Researcher: The target is a glyoxalase/bleomycin resistance protein/dihydroxybiphenyl dioxygenase from Desulfoluna.

Target sequence: MQIAFVTVGTDDMDASVNFYTEALDFQLSSRLTPSPGVELAFLTDPSGVKVELIKRATDPPVTNAACSVSLTFHVDDIEATHARLLEKGAPGLENPKTLPGGLRLLLAKDPNGVVLGFIEETG

Starting minibinder: GAAERLRELKALKHALREWLVQAAQIKANSDASPINKAAAAHRVLASMERAGAFELVEKYKNDDSKLGREVQEINRVLMQMLQGFIDAGEAASQ

Here is the predicted structure of the unmutated complex.
């Protein structure tokens, strides 16, 4: 058994698709409207991890108040990742920092309040 | 023995790093109230207890190796962050 994709709700499909493709280097696989008021987009990162973005017109505003979901990525060059996120105006962007034990961590958010982590091994 | 010690310290370091990343992500979550962050911190503590992490931290609290000292420092920072979330949540609920 393996995860097929993770679903992230969005209030702004265009902004979310642009962020995941331009700031996070996902490829848009498909984008469709299966019924009135429901929009889907399927995206794949370079490693093959899949994210489904879903917008439903009848849903309440999207929030991550419960701290129930975060996405964490391995990156080869955390400074290059930071520069790209800064250029693309990523929400909540922090400077890279070194955690105890030598792990480097960069934090940001997607347009939907999902906290993103980017980790690089030093060492 | 020495092999068991190394295996346990490596596993503990791996787990503590993951919990520390989770704590950092809780801190960065601007959608979350102090009460929400405290609840998330309690979930991290519960995961640590289920994994037996507190017992292993105690077992190796005086380990003088580089790996032992890394484990101790990661644990110290993690516990400081989790307690900070819990304290802030209690203050917000007053």
């Amino acid at each position: 058994m393996q995860i097929a994709f993770v679903t992230v709700g969005t209030d702004d499909m265009d902004a979310s698709v642009n962020f995941y493709t331009e700031a996070l280097d996902f490829q848009l696989s498909s984008r469709l409207t299966p019924s009135p008021g429901v929009e889907l987009a399927f995206l794949t990162d370079p490693s093959g991890v899949k994210v489904e973005l879903i917008k439903r017109a009848t849903d309440p505003p999207v929030t991550n108040a419960a701290c129930s979901v975060s996405l964490t990525f391995h990156v080869d060059d955390i400074e290059a990742t930071h520069a790209r996120l800064l250029e693309k105006g990523a929400p909540g962007l922090e400077n890279p920092k070194t955690l105890p034990g030598g792990l480097r961590l960069l934090l940001a958010k997607d347009p939907n309040g999902v906290v993103l982590g980017f980790i690089e091994e030093t060492g | 023995g020495a092999a068991e010690r190394l295996r346990e310290l490596k596993a503990l370091k791996h787990a503590l790093r993951e919990w520390l990343v989770q704590a950092a992500q809780i801190k960065a979550n601007s959608d979350a109230s102090p009460i929400n962050k405290a609840a998330a911190a309690h979930r991290v503590l519960a995961s640590m207890e289920r994994a037996g992490a507190f017992e292993l931290v105690e077992k190796y609290k005086n380990d003088d190796s580089k790996l032992g000292r890394e484990v101790q420092e990661i644990n110290r920072v993690l516990m400081q962050m989790l307690q900070g979330f819990i304290d802030a949540g209690e203050a917000a609920s007053q």

Modeller: All structures and outcomes here are computed rather than measured, so they are plausible but unverified.

Researcher: The binder's Arg43, in helix 2, hydrogen-bonds to the backbone of target Ala66. Does Arg43→Val give better predicted affinity than the starting design has?

Modeller: No, far poorer. The binder has no reliable placement, perhaps because valine cannot supply that hydrogen bond. The starting design remains the best so far.

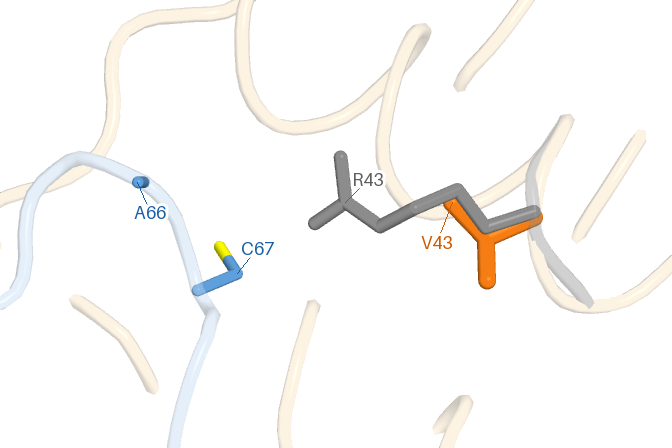
Arg43→Val laid onto the earlier pose, with the old side chain gray, the new one orange, and target Ala66 and Cys67 blue. Each close-up shows one of several predicted models, with close polar atoms joined by dashes; the text counts only contacts that most of the models share.

Researcher: The binder's loop residue Asp31 rests against target Asn64 and hydrogen-bonds to its backbone. With Asp31→Leu and Arg43→Met, would binding remain the same?

Modeller: No, it is predicted to fall sharply, with no clear binding arrangement. Both swaps remove hydrogen-bonding groups facing the same target loop, so either could be responsible.

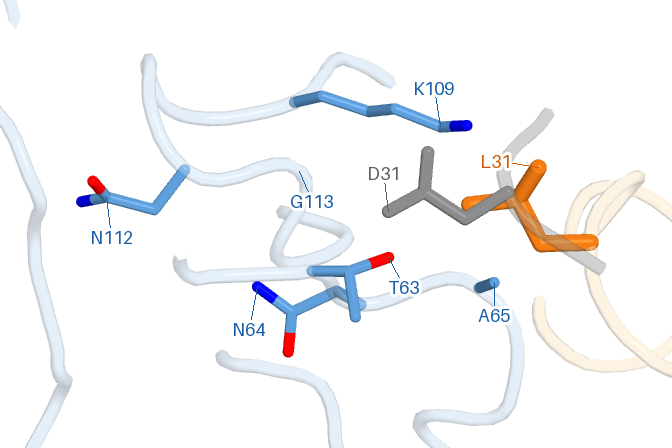
Asp31→Leu near target Asn64, Ala65 and Lys109.

Researcher: Is Arg43→Leu alone, at the Ala66 contact, expected to enhance or reduce affinity?

Modeller: To reduce it greatly, leaving the binder's position uncertain. Leucine is longer than valine but equally unable to bond to a backbone oxygen, which suggests that arginine's polar tip matters.

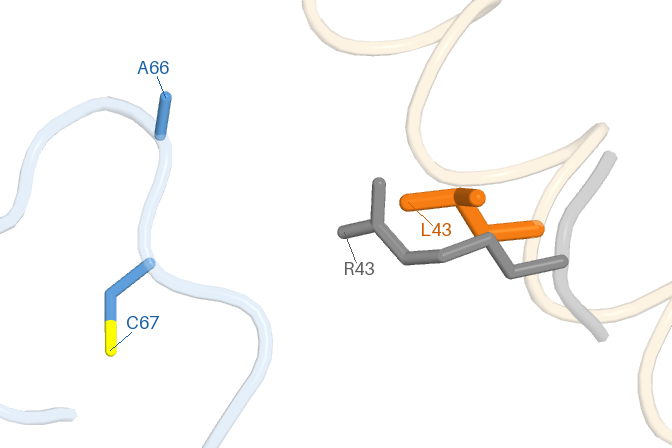
Arg43→Leu beside target Ala66 and Cys67.

Researcher: Binder Val21, in helix 1, grazes target Leu99, Leu103, Leu105 and Ile119, while Glu73, in helix 4, lies against target Pro100. Does Val21→Glu with Glu73→Ile improve affinity?

Modeller: No, predicted affinity is far poorer, and no dependable complex emerges. A charge among those hydrophobic strand residues is probably costly, though its effect can't be separated from the other swap's.

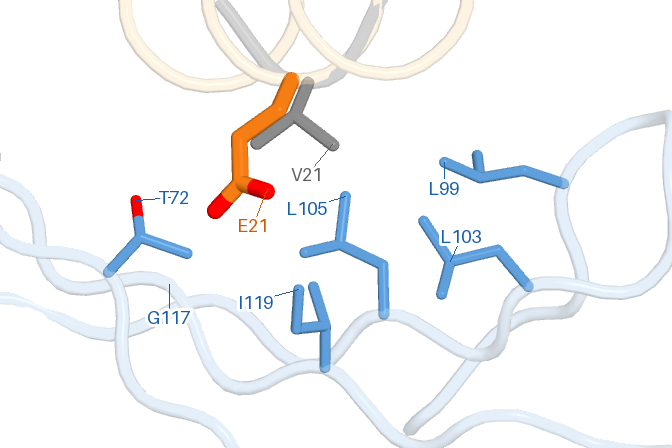
Val21→Glu laid onto the earlier pose, near target Leu99, Leu103, Leu105 and Ile119.

Researcher: Asn29, in the binder's loop, hydrogen-bonds to the backbone of target Asn64 and touches Cys67 and Val115. If Asn29→Gly were the only difference, would binding hold steady?

Modeller: No, modelled binding drops steeply, and the placement is unclear. Glycine gives up the side chain and makes loops more flexible, both plausible costs here.

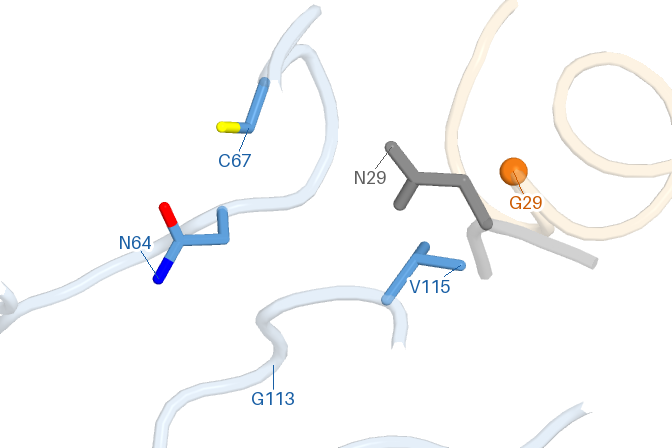
Asn29→Gly with target Asn64, Cys67 and Val115.

Researcher: In the same binder loop, Ala32 sits against target Ala65. Is Ala32→Met expected to enhance or reduce affinity?

Modeller: To reduce it greatly. The new contacts can't be determined, but methionine may be too large for a spot that accommodates a methyl group.

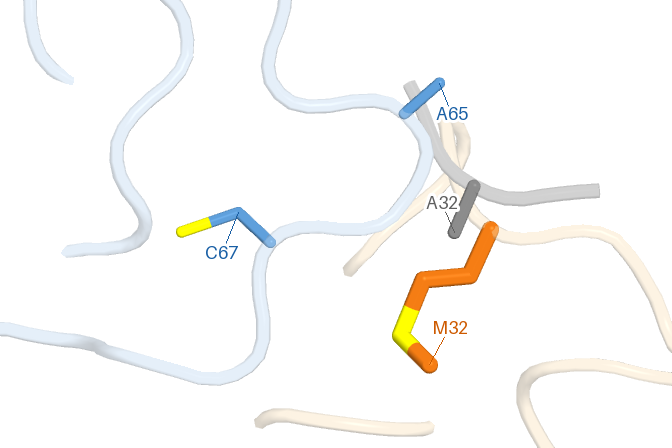
Ala32→Met beside target Ala65 and Cys67.

Researcher: Does Ala32→Leu, at that Ala65 contact, give better affinity than the best design so far?

Modeller: No, far poorer predicted affinity, without a trustworthy pose. Branched leucine fares like flexible methionine, which points to limited room.

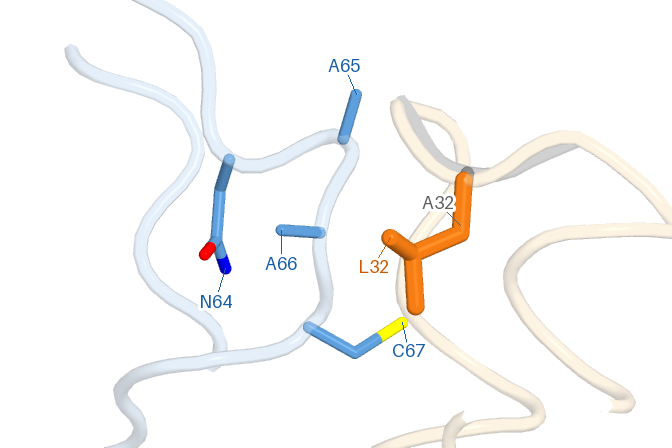
Ala32→Leu laid onto the earlier pose, beside target Asn64 through Cys67.

Researcher: Binder Lys37, in helix 2, and Glu70, in helix 4, make no consistent contact with the target. Would Lys37→Val with Glu70→Leu leave binding unchanged?

Modeller: No, it is predicted to decrease greatly, and the complex becomes uncertain. The contacts don't explain this. Replacing charged residues with hydrophobic ones might disturb the binder's own structure.

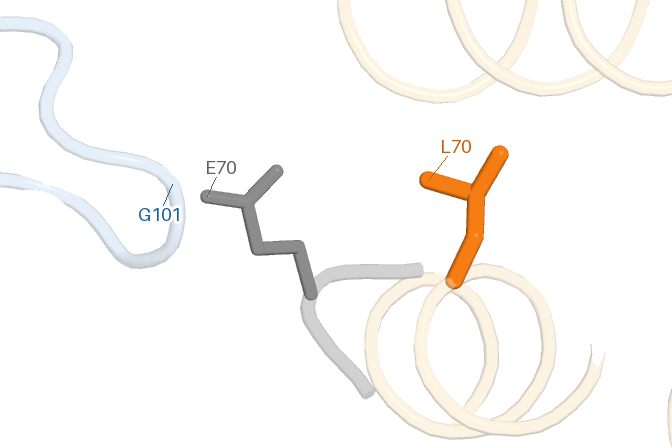
Glu70→Leu laid onto the earlier pose, with target Gly101.

Researcher: Ala40, in the binder's helix 2, touches target Cys67. Is Ala40→Leu expected to strengthen or weaken binding?

Modeller: To weaken it severely, with no convincing fit. Alanine probably lets the helix approach the target loop more closely than leucine can.

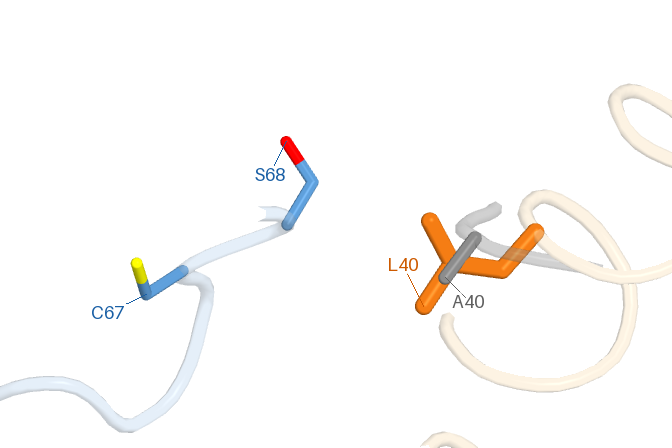
Ala40→Leu beside target Cys67 and Ser68.

Researcher: Binder Gln25, in helix 1, hydrogen-bonds to target Thr72 and contacts Val115. Does Gln25→Phe, with Arg43→Tyr at the Ala66 contact, improve affinity?

Modeller: No, computed affinity is far poorer, and the binding mode is unresolved. The rings probably can't reproduce the original hydrogen bonds. Since other Arg43 swaps fare badly alone, the cost of changing Gln25 remains unknown.

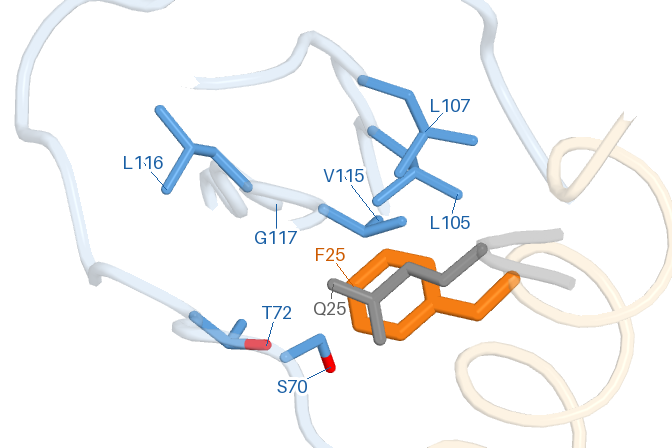
Gln25→Phe near target Thr72, Leu105, Leu107 and Val115.

Researcher: Binder Ala28, ending helix 1, lightly brushes target Glu94, Leu107, Lys109 and Val115. With Ala28→Asp, plus Asp31→Tyr at the Asn64 contact, would binding stay the same?

Modeller: No, a large decrease is predicted, with no settled pose. Aspartate may sit poorly near Glu94 and the hydrophobic residues, or tyrosine may disrupt the bond to Asn64.

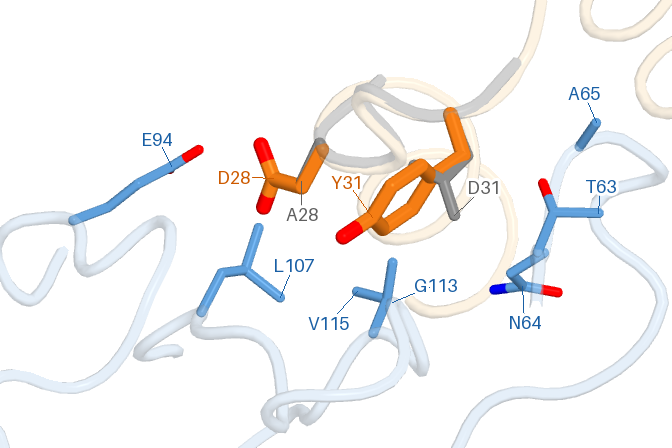
Asp31→Tyr and Ala28→Asp laid onto the earlier pose, near target Asn64, Glu94, Leu107 and Val115.

Researcher: Ser30, in the binder's loop, hydrogen-bonds to target Lys109. Is Ser30→Gln, with Glu73→Leu at the Pro100 contact, expected to enhance or reduce affinity?

Modeller: To reduce it greatly, and the binder can't be placed reliably. Glutamine may be too long to keep serine's bond. Both designs with a hydrophobic residue at 73 fare badly, but neither isolates that change.

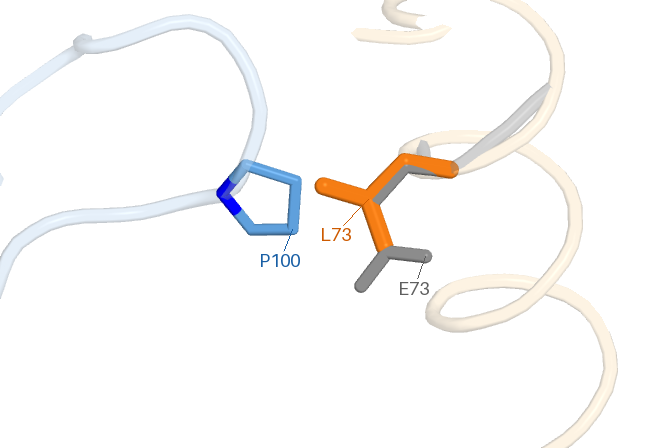
Glu73→Leu laid onto the earlier pose, beside target Pro100.

Researcher: Does Asp31→Trp with Ala40→Leu, at the contacts with target Asn64 and Cys67, give better affinity?

Modeller: No, predicted affinity is far poorer, and the interface is undefined. Ala40→Leu is damaging alone, so this says little about tryptophan.

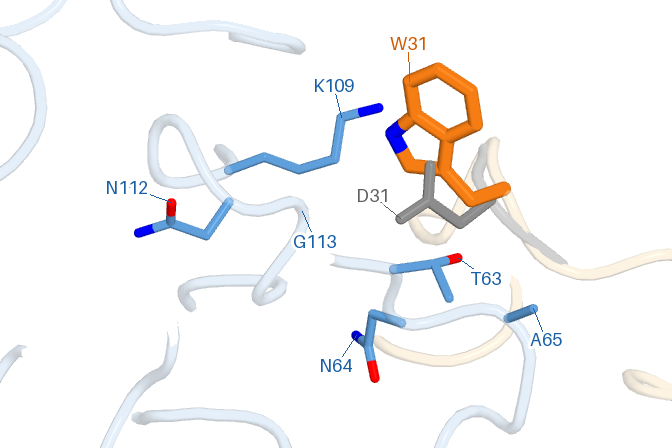
Asp31→Trp laid onto the earlier pose, near target Asn64, Ala65 and Lys109.

Researcher: Binder Arg17, in helix 1, lies against target Leu103 and forms a salt bridge with Glu121. Would Arg17→Leu, with Ala40→Leu at the Cys67 contact, leave binding the same?

Modeller: No, modelled binding falls sharply, again without a credible pose. Leucine can't form the salt bridge, but Ala40→Leu could account for the result by itself. The starting design is still the best so far.

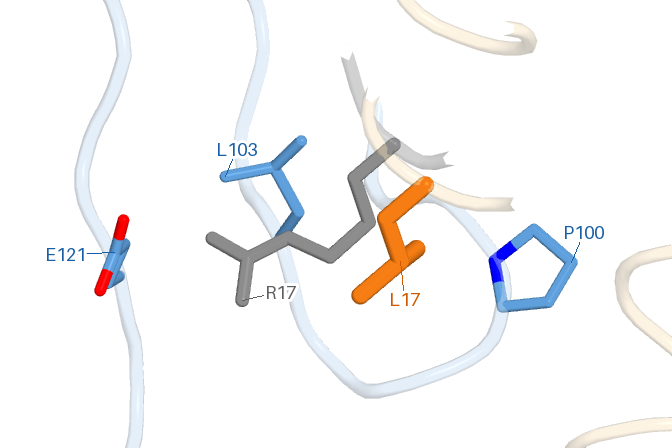
Arg17→Leu with target Pro100, Leu103 and Glu121.

Researcher: Binder Ala24, in helix 1, just reaches target Leu105 and Leu107, and Val77, in helix 4, rests on target Pro100. Is Ala24→Glu with Val77→Tyr expected to enhance or reduce affinity?

Modeller: To enhance it, and both swaps carry forward. Glu24 forms a salt bridge with target Lys97 and lies against Leu99 and Leu105, while Tyr77 keeps the Pro100 contact. Glutamate seems suited here because its carbon stem can cover the leucines while its charge reaches the lysine. Tyrosine may also contribute, since aromatic rings often sit well against proline.

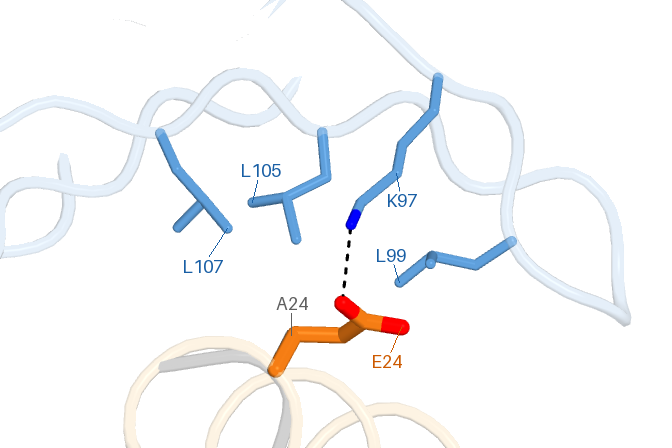
Ala24→Glu with target Lys97, Leu99, Leu105 and Leu107.

Researcher: In that design, binder Asp31 still touches target Asn64 and bonds to its backbone. Does Asp31→Glu give better affinity than the best design so far?

Modeller: Yes, better predicted affinity, so it is kept. Glu31 preserves the hydrogen bond and now leans on target Ala65. Binder Ala32 loses its contact with Ala65, while the backbone of binder Ala28 gains a hydrogen bond to target Lys109. The same charge on a longer side chain may let the loop settle more favorably.

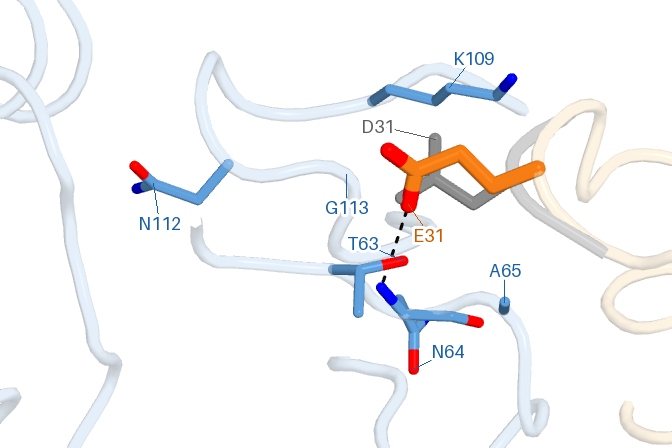
Asp31→Glu near target Asn64, Ala65 and Lys109.

Researcher: Binder Arg17 still pairs with target Glu121, and its helix 1 neighbor Glu18 has no lasting target contact. If Arg17→Ser and Glu18→Leu were the only further changes, would binding remain the same?

Modeller: No, it is predicted to increase, and both swaps stay. The salt bridge is gone, Ser17 only skims target Leu103, and Leu18 only grazes target Ile119, which hardly explains a gain. Elsewhere, binder Lys13 now touches target Gly101 and hydrogen-bonds to its backbone. The helix may be seated better, though neither swap can be credited alone.

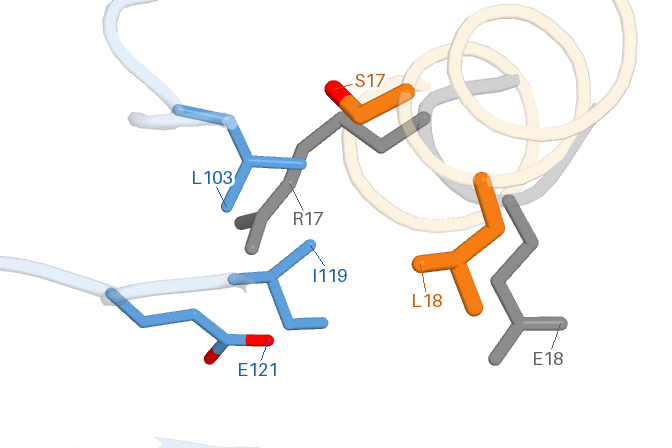
Arg17→Ser and Glu18→Leu with target Leu103, Ile119 and Glu121.

Researcher: Which design is best overall?

Modeller: The one carrying Arg17→Ser, Glu18→Leu, Ala24→Glu, Asp31→Glu and Val77→Tyr. It is predicted to bind far better than the start, with a confidently modelled interface in which binder Ala32 again touches target Ala65.

Its sequence: GAAERLRELKALKHALSLWLVQAEQIKANSEASPINKAAAAHRVLASMERAGAFELVEKYKNDDSKLGREVQEINRYLMQMLQGFIDAGEAASQ

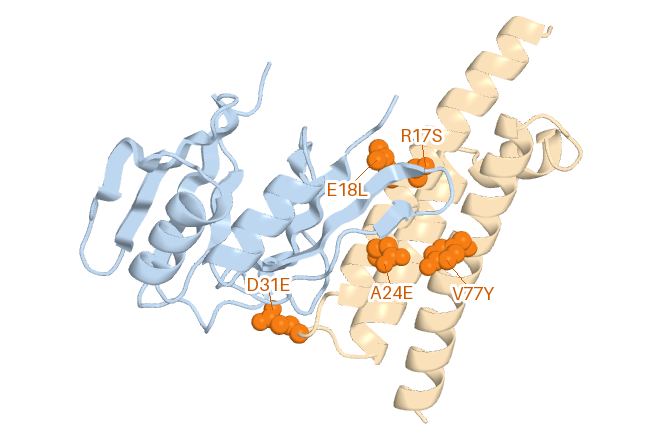
The whole final complex, with the target pale blue, the binder pale orange, and side chains that differ from the start as orange spheres.

Researcher: What does this target want from a binder?

Modeller: Along the target loop from Asn64 to Cys67, the predictions favor polar side chains that bond to the backbone, supplied by binder Asn29, Glu31 and Arg43. They also favor small residues at binder positions 32 and 40, where the two proteins appear to fit closely.

Across the target's strands, they favor hydrophobic contact combined with matched polar partners. Binder Leu20 and Val21 meet target Leu99 and Leu105, binder Glu24 pairs with target Lys97, and binder Gln25 and Ser30 bond to target Thr72 and Lys109. Around target Pro100 and Gly101, the contacts come from binder Lys13, Leu20, Glu73, Ile74 and Tyr77. These positions are never changed singly, so their individual importance is less certain. The salt bridge to target Glu121 appears dispensable.

The predictions argue against bulk at binder positions 32 and 40, glycine at 29, and hydrophobic replacements for Arg43. More tentatively, because the evidence comes from paired swaps, they discourage acidic residues at 21 and 28, and hydrophobic ones at 31, 37, 70 and 73.